How does a small protein grip a surface where acids, bases and greasy patches lie side by side? Covering a hydrophobic patch is usually rewarded, but covering a charged or polar group strips away its water, and the binder must offer a partner in exchange. That is the problem posed by this site on a HutD-family protein from Bdellovibrio bacteriovorus, and our binder is a nanobody of 118 residues. Every structure and every judgment of binding here comes from computation, with nothing measured.

The target sequence is: MIQLLKSSSYQRMPWKNGLGVTDQIDLAASEIKSSQPYAWRLSSALVAASNPFSIFEGYNRLLSVVEGDGLILNQNPLLPLQVCEFSGDDHTDCQLIGSPVRDLGLIFNPKTHRARMQFHTLPNVSESVFSLREEIQFFYVVQGKMRMAGQTAEAQDCFKLTQETQVKIQNTGSETLGYYQISLSHI

The starting nanobody is: EVQLVESGGGLVQPGGSLRLSCAASDYTFNALNMGWYRQAPGKGREFVAAIFRSGDTAYADSVKGRFTISRDNSKNTVYLQMNSLRAEDTAVYYCAARLSVLSPGNYWGQGTQVTVSS

This is the structural model for those sequences.
């Protein structure tokens, strides 16, 4: 099944400290007793100021900066479009390199799921075909327009694929398509 | 190539107001992340305000509640409304645009001087 998730449909959750906003894209209910009600959560956040990340005991995190100057996580820079994986158990000091940032993040329980996040580009007037091995795939658009299964995703939109073994992605536009592929499977 | 032209700088007394404008070339203006940075003499360039393609805005702590960023896509222009100006706001103000997330770095304007002095 292929679903287009428009950015207008995301659940917006302002932070209690006022230093950011999380736009929740999708999640799955937890299958075991855990520190969170979800097995995984995909979100995009506006980080308006330097502040430490919350603890997500027993979870792993994948994170990338989509817009802005970048982050410094425990003294390690995370530049735009780079992907970082880290433990939700640890204190993570987060500093802005300069401007506020918008990020893309997956929080997942490694006892039930494995996950990966990769950034891709697709030149104008071209296409890509993916063989898909994971149960769930997300294709989050950063720049350009992604055509898939007769539908078009724009920047900040996301396609969700469930139980698909192959997909064709087309860029019929004039700019380079930039997007993330996020893959999830049960262990 | 994006070209940015700032205007609206000048001399103002403390507590006064100025409105800066940045006119952008007509290349996909509403698809750009736009921002303002400033540089005081002898200091590095610092972030002031941003407006993202989504319409989300963000501000440096030093200007929150006093400065407002906005954009008018019909005029290809981004604005910075600066109220309750202080001497420490004295700087050259630069408009910035990120043309493509795939090409790191900003396009910069030439800057406009803001001087807050009694």
């Amino acid at each position: 099944m292929i679903q287009l998730l428009k950015s207008s449909s995301y659940q917006r959750m302002p932070w209690k400290n006022g230093l950011g906003v999380t736009d929740q894209i999708d999640l799955a209910a937890s299958e075991i007793k855990s520190s969170q009600p979800y097995a995984w959560r995909l979100s995009s956040a506006l980080v308006a100021a330097s502040n430490p990340f919350s603890i997500f005991e027993g979870y792993n995190r994948l994170l990338s900066v989509v817009e802005g100057d970048g982050l410094i996580l425990n003294q390690n820079p995370l530049l735009p479009l780079q992907v970082c994986e880290f433990s939700g158990d640890d204190h993570t000091d987060c500093q802005l390199i300069g401007s506020p940032v918008r990020d893309l993040g997956l929080i997942f329980n490694p006892k039930t799921h494995r996950a990966r996040m990769q950034f891709h580009t697709l030149p104008n007037v071209s296409e890509s075909v993916f063989s898909l091995r994971e149960e769930i795939q997300f294709f989050y658009v950063v720049q350009g327009k992604m055509r898939m299964a007769g539908q078009t995703a724009e920047a900040q939109d996301c396609f969700k694929l469930t139980q698909e073994t192959q997909v064709k992605i087309q860029n019929t536009g004039s700019e380079t398509l930039g997007y993330y592929q996020i893959s999830l499977s049960h262990i | 190539e994006v070209q940015l032209v700032e205007s609206g700088g000048g001399l103002v007394q403390p507590g006064g107001s100025l409105r800066l404008s940045c006119a952008a070339s007509d290349y996909t203006f509403n698809a750009l992340n736009m921002g303002w940075y400033r540089q005081a003499p002898g200091k590095g360039r610092e972030f002031v305000a941003a407006i993202f393609r989504s319409g989300d805005t963000a501000y440096a702590d030093s200007v929150k509640g006093r400065f407002t960023i906005s954009r008018d896509n019909s005029k290809n222009t981004v604005y910075l409304q600066m109220n309750s100006l202080r001497a420490e706001d004295t700087a050259v103000y630069y408009c910035a645009a990120r043309l493509s997330v795939l090409s790191p770095g900003n396009y910069w304007g030439q800057g406009t001087q803001v001087t807050v002095s009694s």

Residues are numbered sequentially along each chain, without an antibody numbering scheme. Mutations are always in the binder, and each trial is built on and compared with the running best, which begins as the starting design.

In the starting model, the binder's CDR2 loop meets target L46 and E67, and its D56 forms salt bridges with target R12 and R102 while lying near the like-charged D23. CDR3 reaches target V142, Q143 and the patch around F119, and its R98 pairs with target D69. From the framework, Y37 hydrogen-bonds to that same aspartate, and F47 rests on target S99 and P100.

Problem 1. Binder R53, in CDR2, forms a salt bridge with target E67 and a hydrogen bond to the backbone of target V142. Would R53K be predicted to bind better or worse than the running best?

Solution. Worse. The variant cannot be placed on the target with confidence, so we have no new contacts to read. Lysine keeps the charge, but in this design its single amino group may be unable to serve two partners as arginine's broad guanidinium does.

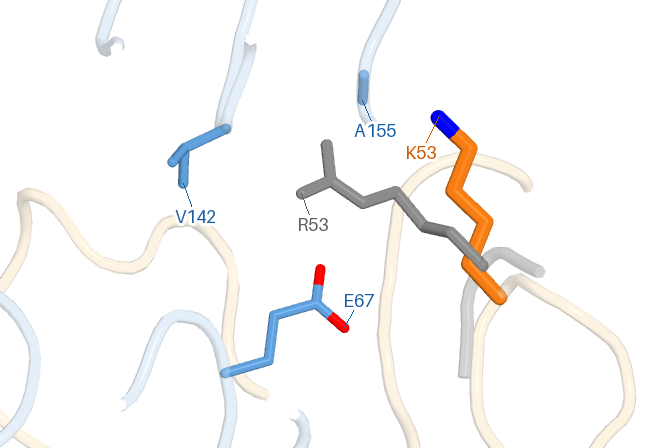
R53K near target E67, V142 and A155, with the old side chain in gray, the new one in orange and target residues in blue. Only one of the repeated predictions is pictured each time, with dashes for its possible hydrogen bonds; the discussion ignores those that don't recur across predictions.

Problem 2. Binder V101, in CDR3, lies against target V142, and its backbone hydrogen-bonds to target Q143. How would V101T change the modelled engagement?

Solution. It leaves engagement about the same, and we keep valine. Threonine preserves both contacts, while neighbouring binder L102 picks up target G178. The two side chains have nearly the same shape, and the hydrogen bond uses the backbone, which probably explains the tolerance.

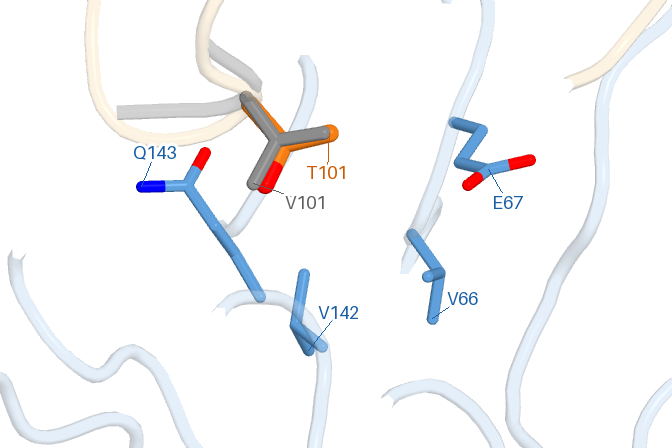
V101T with target V66, E67, V142 and Q143.

Problem 3. Binder F52, in CDR2, packs against target L46 and E67. Give a verdict on F52W: is predicted binding tighter, looser or the same?

Solution. Looser, and no reliable pose emerges. Tryptophan is still aromatic, but its larger double ring may not fit the space that phenylalanine occupies.

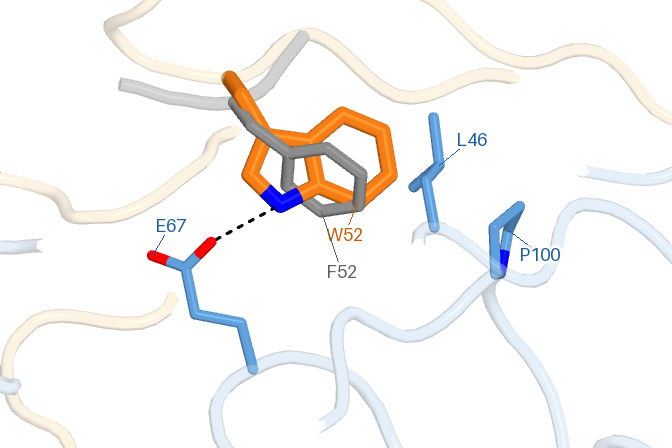
F52W with target L46, E67 and P100.

Problem 4. Binder L102, in CDR3, touches target F119, T121 and T176. Does L102F gain or lose predicted affinity?

Solution. Neither, so leucine stays. The ring keeps all three partners and adds target Q143 and G178. This patch seems to have room for a larger group without rewarding it, so a wider footprint need not mean a better design.

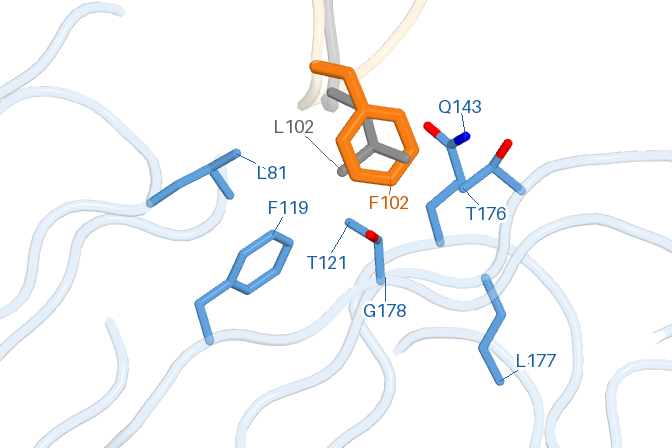
L102F with nearby target residues, including F119, T121, Q143, T176 and G178.

Problem 5. Return to binder F52, with its ring on target L46 and E67. Should we expect F52N to bind better or worse?

Solution. Worse, with the binder's placement again uncertain. A small polar amide might in principle hydrogen-bond to a glutamate, but it is probably a poor substitute for a ring lying against a leucine.

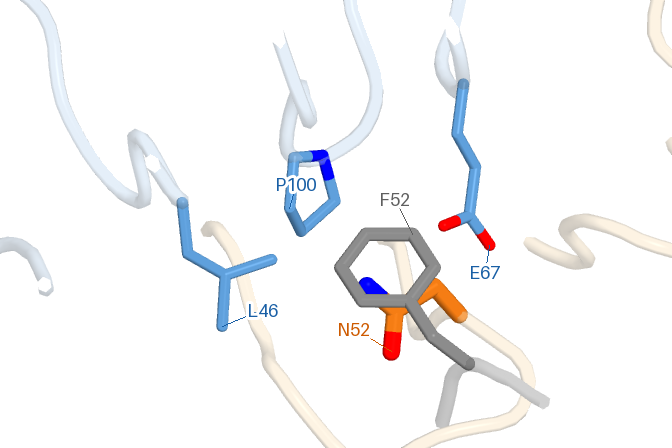
F52N with target L46, E67 and P100.

Problem 6. How would F52V, at that same contact with target L46 and E67, change predicted engagement?

Solution. It weakens engagement, and the model finds no pose it can trust. Valine is hydrophobic but short and branched. With larger, polar and smaller replacements all faring worse, the likely requirement is phenylalanine's particular size and flat shape.

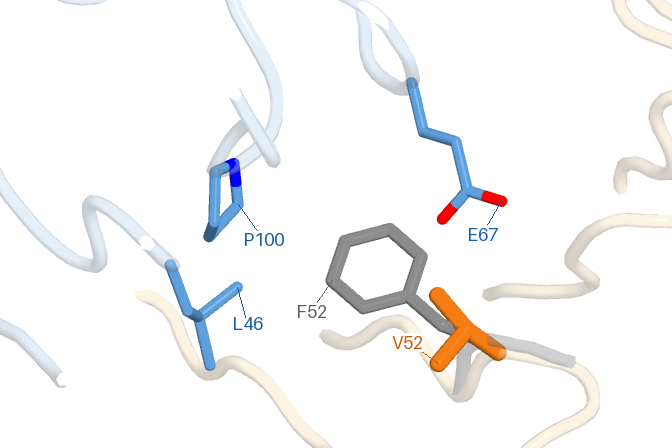
F52V, with the variant laid onto the earlier design's pose, beside target L46, E67 and P100.

Problem 7. Binder N33, in CDR1, only grazes target E67. Is the computed binding of N33R tighter, looser or the same?

Solution. Tighter, and N33R joins the running best. You might expect a salt bridge to E67, but the arginine instead hydrogen-bonds to target S99 and the backbone of target P100. Its length plausibly lets it reach a loop that asparagine cannot.

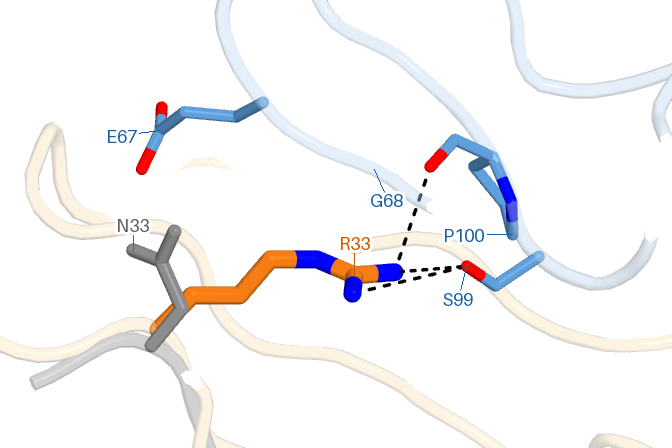
N33R with target E67, G68, S99 and P100.

Problem 8. In this new running best, binder R53 has left its earlier partners and merely brushes target A155. Does R53H gain or lose predicted affinity?

Solution. Neither, and arginine remains. Histidine makes no lasting contact with the target, but there is apparently little left to lose. Compare the lysine trial: what a mutation costs can depend on the design around it.

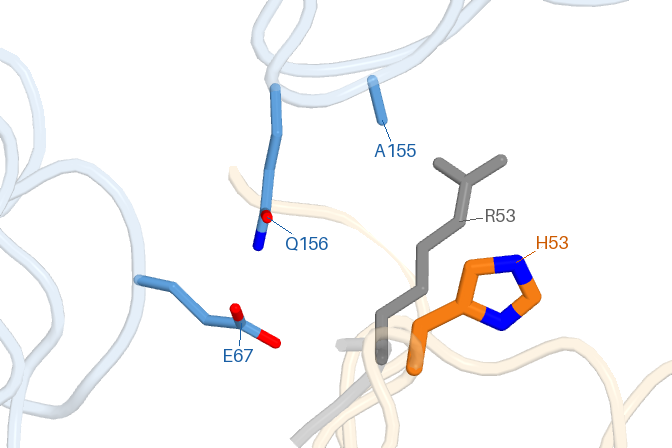
R53H with target E67, A155 and Q156.

Problem 9. Binder S54, in CDR2, makes only glancing contact with target Q156. Would S54R be predicted to bind better or worse?

Solution. About the same, so it is not adopted. The arginine packs against target S7 and Q156 and hydrogen-bonds to the latter, but it also brings positive charge near target R12 and R102. Repulsion may cancel what the new contacts earn.

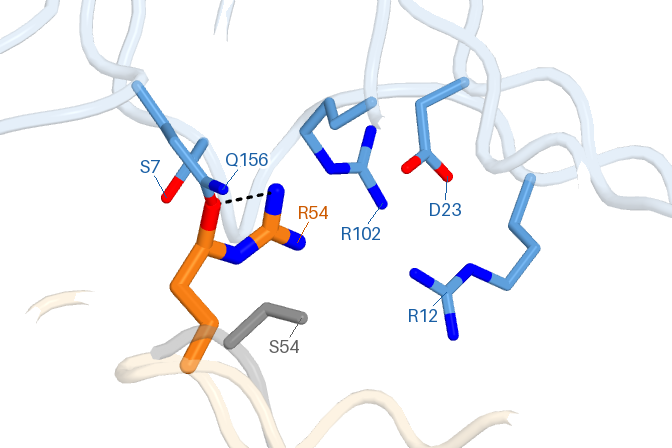
S54R with target S7, R12, D23, R102 and Q156.

Problem 10. Framework F47 shares target P100 with binder A58, in CDR2, which rests against that proline. How would A58G change the modelled engagement?

Solution. It leaves engagement essentially unchanged, and alanine stays. Glycine hardly reaches the proline, and the interface shifts. Binder R33 trades its two hydrogen bonds for a salt bridge with target E67, and binder F52 leaves target L46. Binder L32 and F47 gain packing on target E67 and G98, respectively. These gains and losses seem to balance.

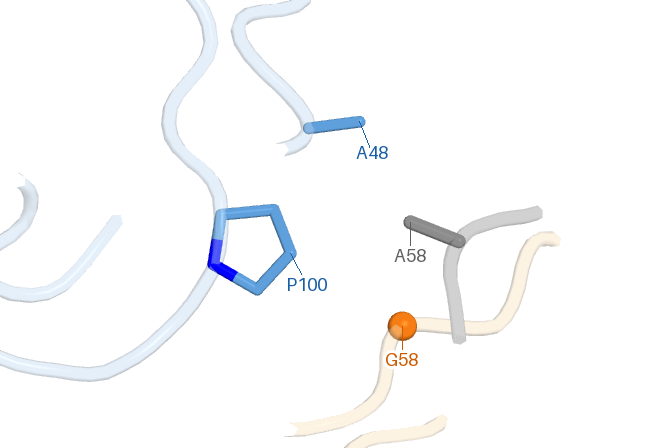
A58G with target A48 and P100.

Problem 11. Binder L102 now lies against target F119, T121, Q143 and T176. What is your verdict on the predicted binding of L102P?

Solution. The same, and we retain leucine. Proline holds no steady contact, but its neighbours rearrange. Binder S100 gives up its side-chain hydrogen bond to target Q143, bonding to it through the backbone instead and also to the backbone of target V66. Binder V101 moves from target V142 to T176. The loop appears able to compensate for the missing leucine.

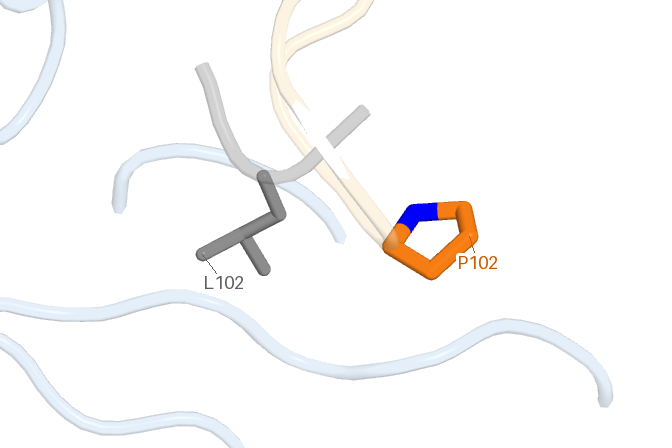
L102P, with the old binder laid onto the new pose and no target residue close enough to be drawn.

Problem 12. Binder R53 still just skims target A155. Does R53E gain or lose affinity in the prediction?

Solution. It loses affinity. Glutamate finds no stable partner. Binder D56 loses its salt bridge to target R12, though it also moves away from target D23, and binder R33 loses its bond to the target P100 backbone. New packing on target G68 and G98 evidently does not compensate. Since histidine is tolerated here, the likely trouble is a negative charge introduced near target E67.

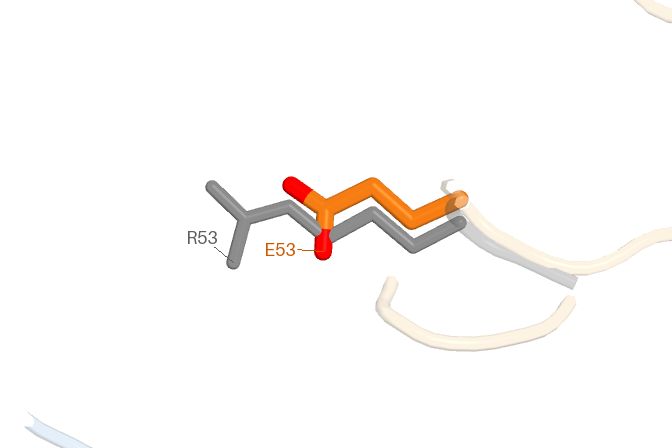
R53E, with the old binder laid onto the new pose and no target residue near enough to show.

Problem 13. Binder N106, in CDR3, lightly touches target D69. Should N106T be expected to bind better or worse?

Solution. Neither, and the running best stands. Threonine makes no persistent contact, which suggests that the asparagine's touch contributes little.

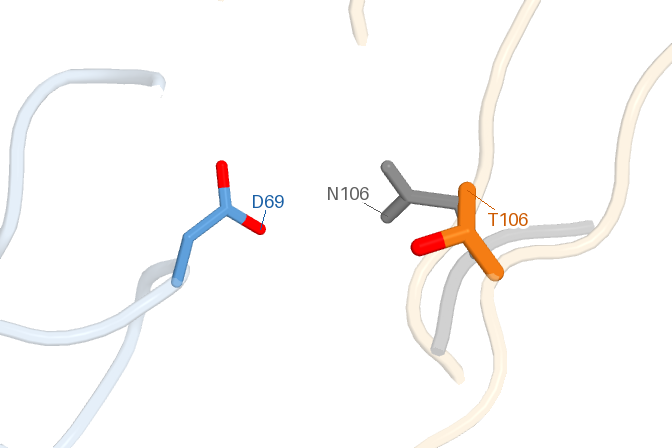
N106T with target D69.

Problem 14. Binder R33 hydrogen-bonds to target S99 and the P100 backbone, binder R53 grazes target A155, and binder V101 packs against target L81 and V142. How would R33P, R53Y and V101L together change predicted engagement?

Solution. They strengthen it, and all three enter the running best. Binder P33 packs against target E67. Binder Y53 hydrogen-bonds to that glutamate through its backbone and lies against target A155 and Q156. Binder L101 packs on target Q143 and makes a backbone hydrogen bond to it. Elsewhere, binder F52 gains target R102, while binder L102 loses target F119. A closer fit around E67 may help, but we cannot credit any one mutation. We do learn that the hydrogen bonds from R33 are replaceable.

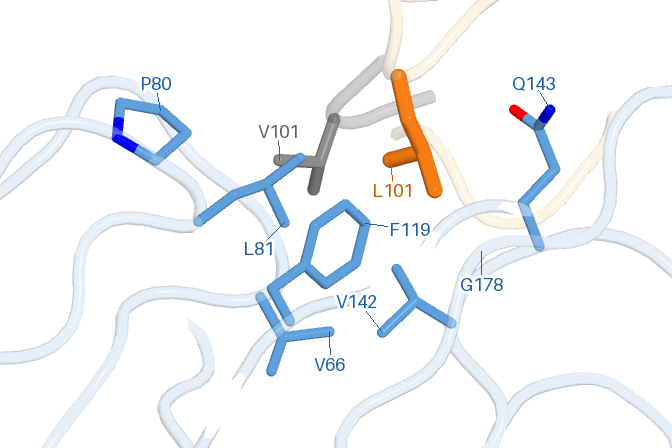
V101L, one of the three mutations, with nearby target residues including L81, F119, V142 and Q143.

Problem 15. Binder S54 now sits at the very edge of contact with target R102 and Q156. Is S54G modelled as tighter, looser or the same?

Solution. Tighter, and we carry it forward. Glycine has no steady contact of its own, but the backbone of binder Y53 gains a hydrogen bond to target Q156, and binder L102 recovers target F119. Glycine allows backbone angles that are difficult for other residues, so it may let CDR2 settle into a better position.

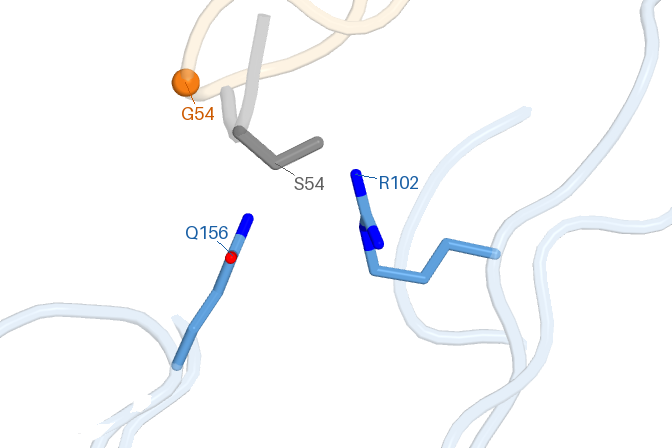
S54G with target R102 and Q156.

Problem 16. Binder Y53 hydrogen-bonds through its backbone to target E67 and Q156, and packs against target A155. Does Y53T gain or lose predicted affinity?

Solution. It gains affinity and becomes the running best. Threonine gives up the packing on A155, keeps both backbone bonds and adds a side-chain hydrogen bond to E67. A hydroxyl held close to the main chain probably satisfies that carboxylate in a way that tyrosine's distant one cannot.

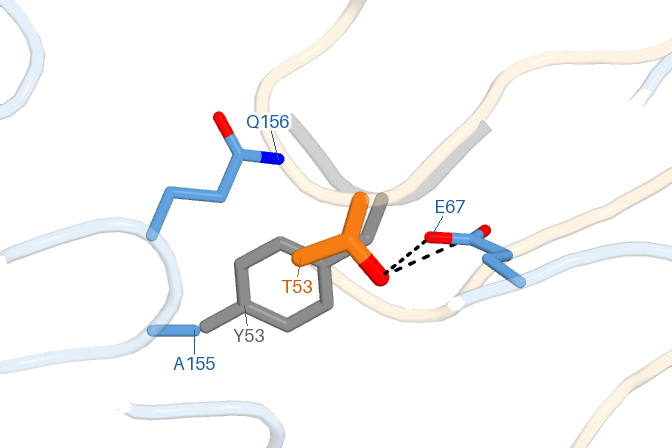
Y53T with target E67, A155 and Q156.

Problem 17. Binder S100, in CDR3, hydrogen-bonds to target Q143. Would S100P be predicted to bind better or worse?

Solution. Worse, so serine stays. Proline packs against target L81, but the hydrogen bond is gone. Binder L101 also loses its backbone bond to Q143 and its packing on target E67 and V142, resting instead on target F119, Q143 and G178. Proline has neither a hydroxyl nor a backbone NH to donate, and its rigidity may displace the loop.

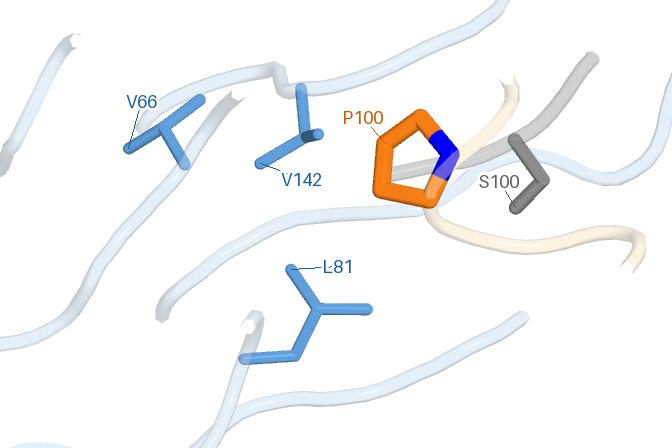
S100P, with the old binder laid onto the new pose, beside target V66, L81 and V142.

The best design overall is the one from trial 16. It differs from the start by N33P, R53T, S54G and V101L, its modelled interface is confident, and it is predicted to bind far better than the starting nanobody.

Its sequence is: EVQLVESGGGLVQPGGSLRLSCAASDYTFNALPMGWYRQAPGKGREFVAAIFTGGDTAYADSVKGRFTISRDNSKNTVYLQMNSLRAEDTAVYYCAARLSLLSPGNYWGQGTQVTVSS

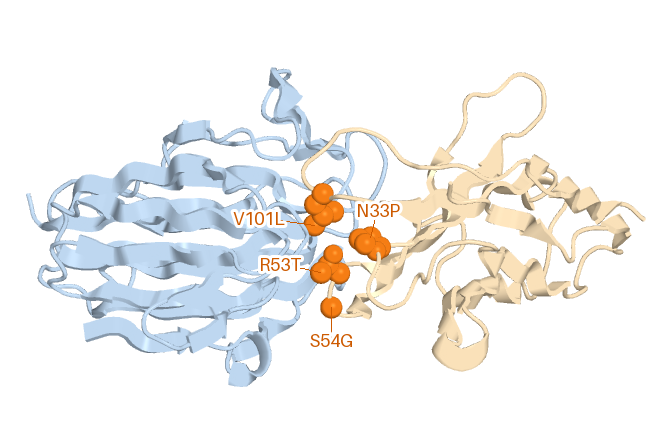
The whole final complex, with the target in pale blue, the binder in pale orange and the side chains that differ from the start as orange spheres.

So what does this target want from a binder? The predictions favor surrounding target E67 with close packing and neutral hydrogen-bond donors. Binder P33, F52 and L101 supply the packing, although the proline and leucine are never tested on their own. Position 52 is best served by phenylalanine, which also reaches target L46, P100, V101 and R102. Position 53 suits threonine, which bonds to target E67 and Q156, with a flexible glycine beside it at 54.

In CDR3, the predictions favor hydrogen bonds to target Q143, from a small polar side chain at binder position 100 and from the backbone at 101. Binder L102 covers the patch around target F119, but that position is forgiving, as are 58 and 106 for the mutations tried. Binder Y37 on target D69, F47 on target S99 and P100, and D56 between target R12 and R102 appear in both the starting and final models, though no trial tests them directly.

The predictions argue against tryptophan, asparagine or valine at binder position 52, glutamate at 53 and proline at 100, and against lysine at 53 where arginine bridges two partners. Extra bulk at 102 and a positive charge at 54 bring more contacts with no expected gain in affinity.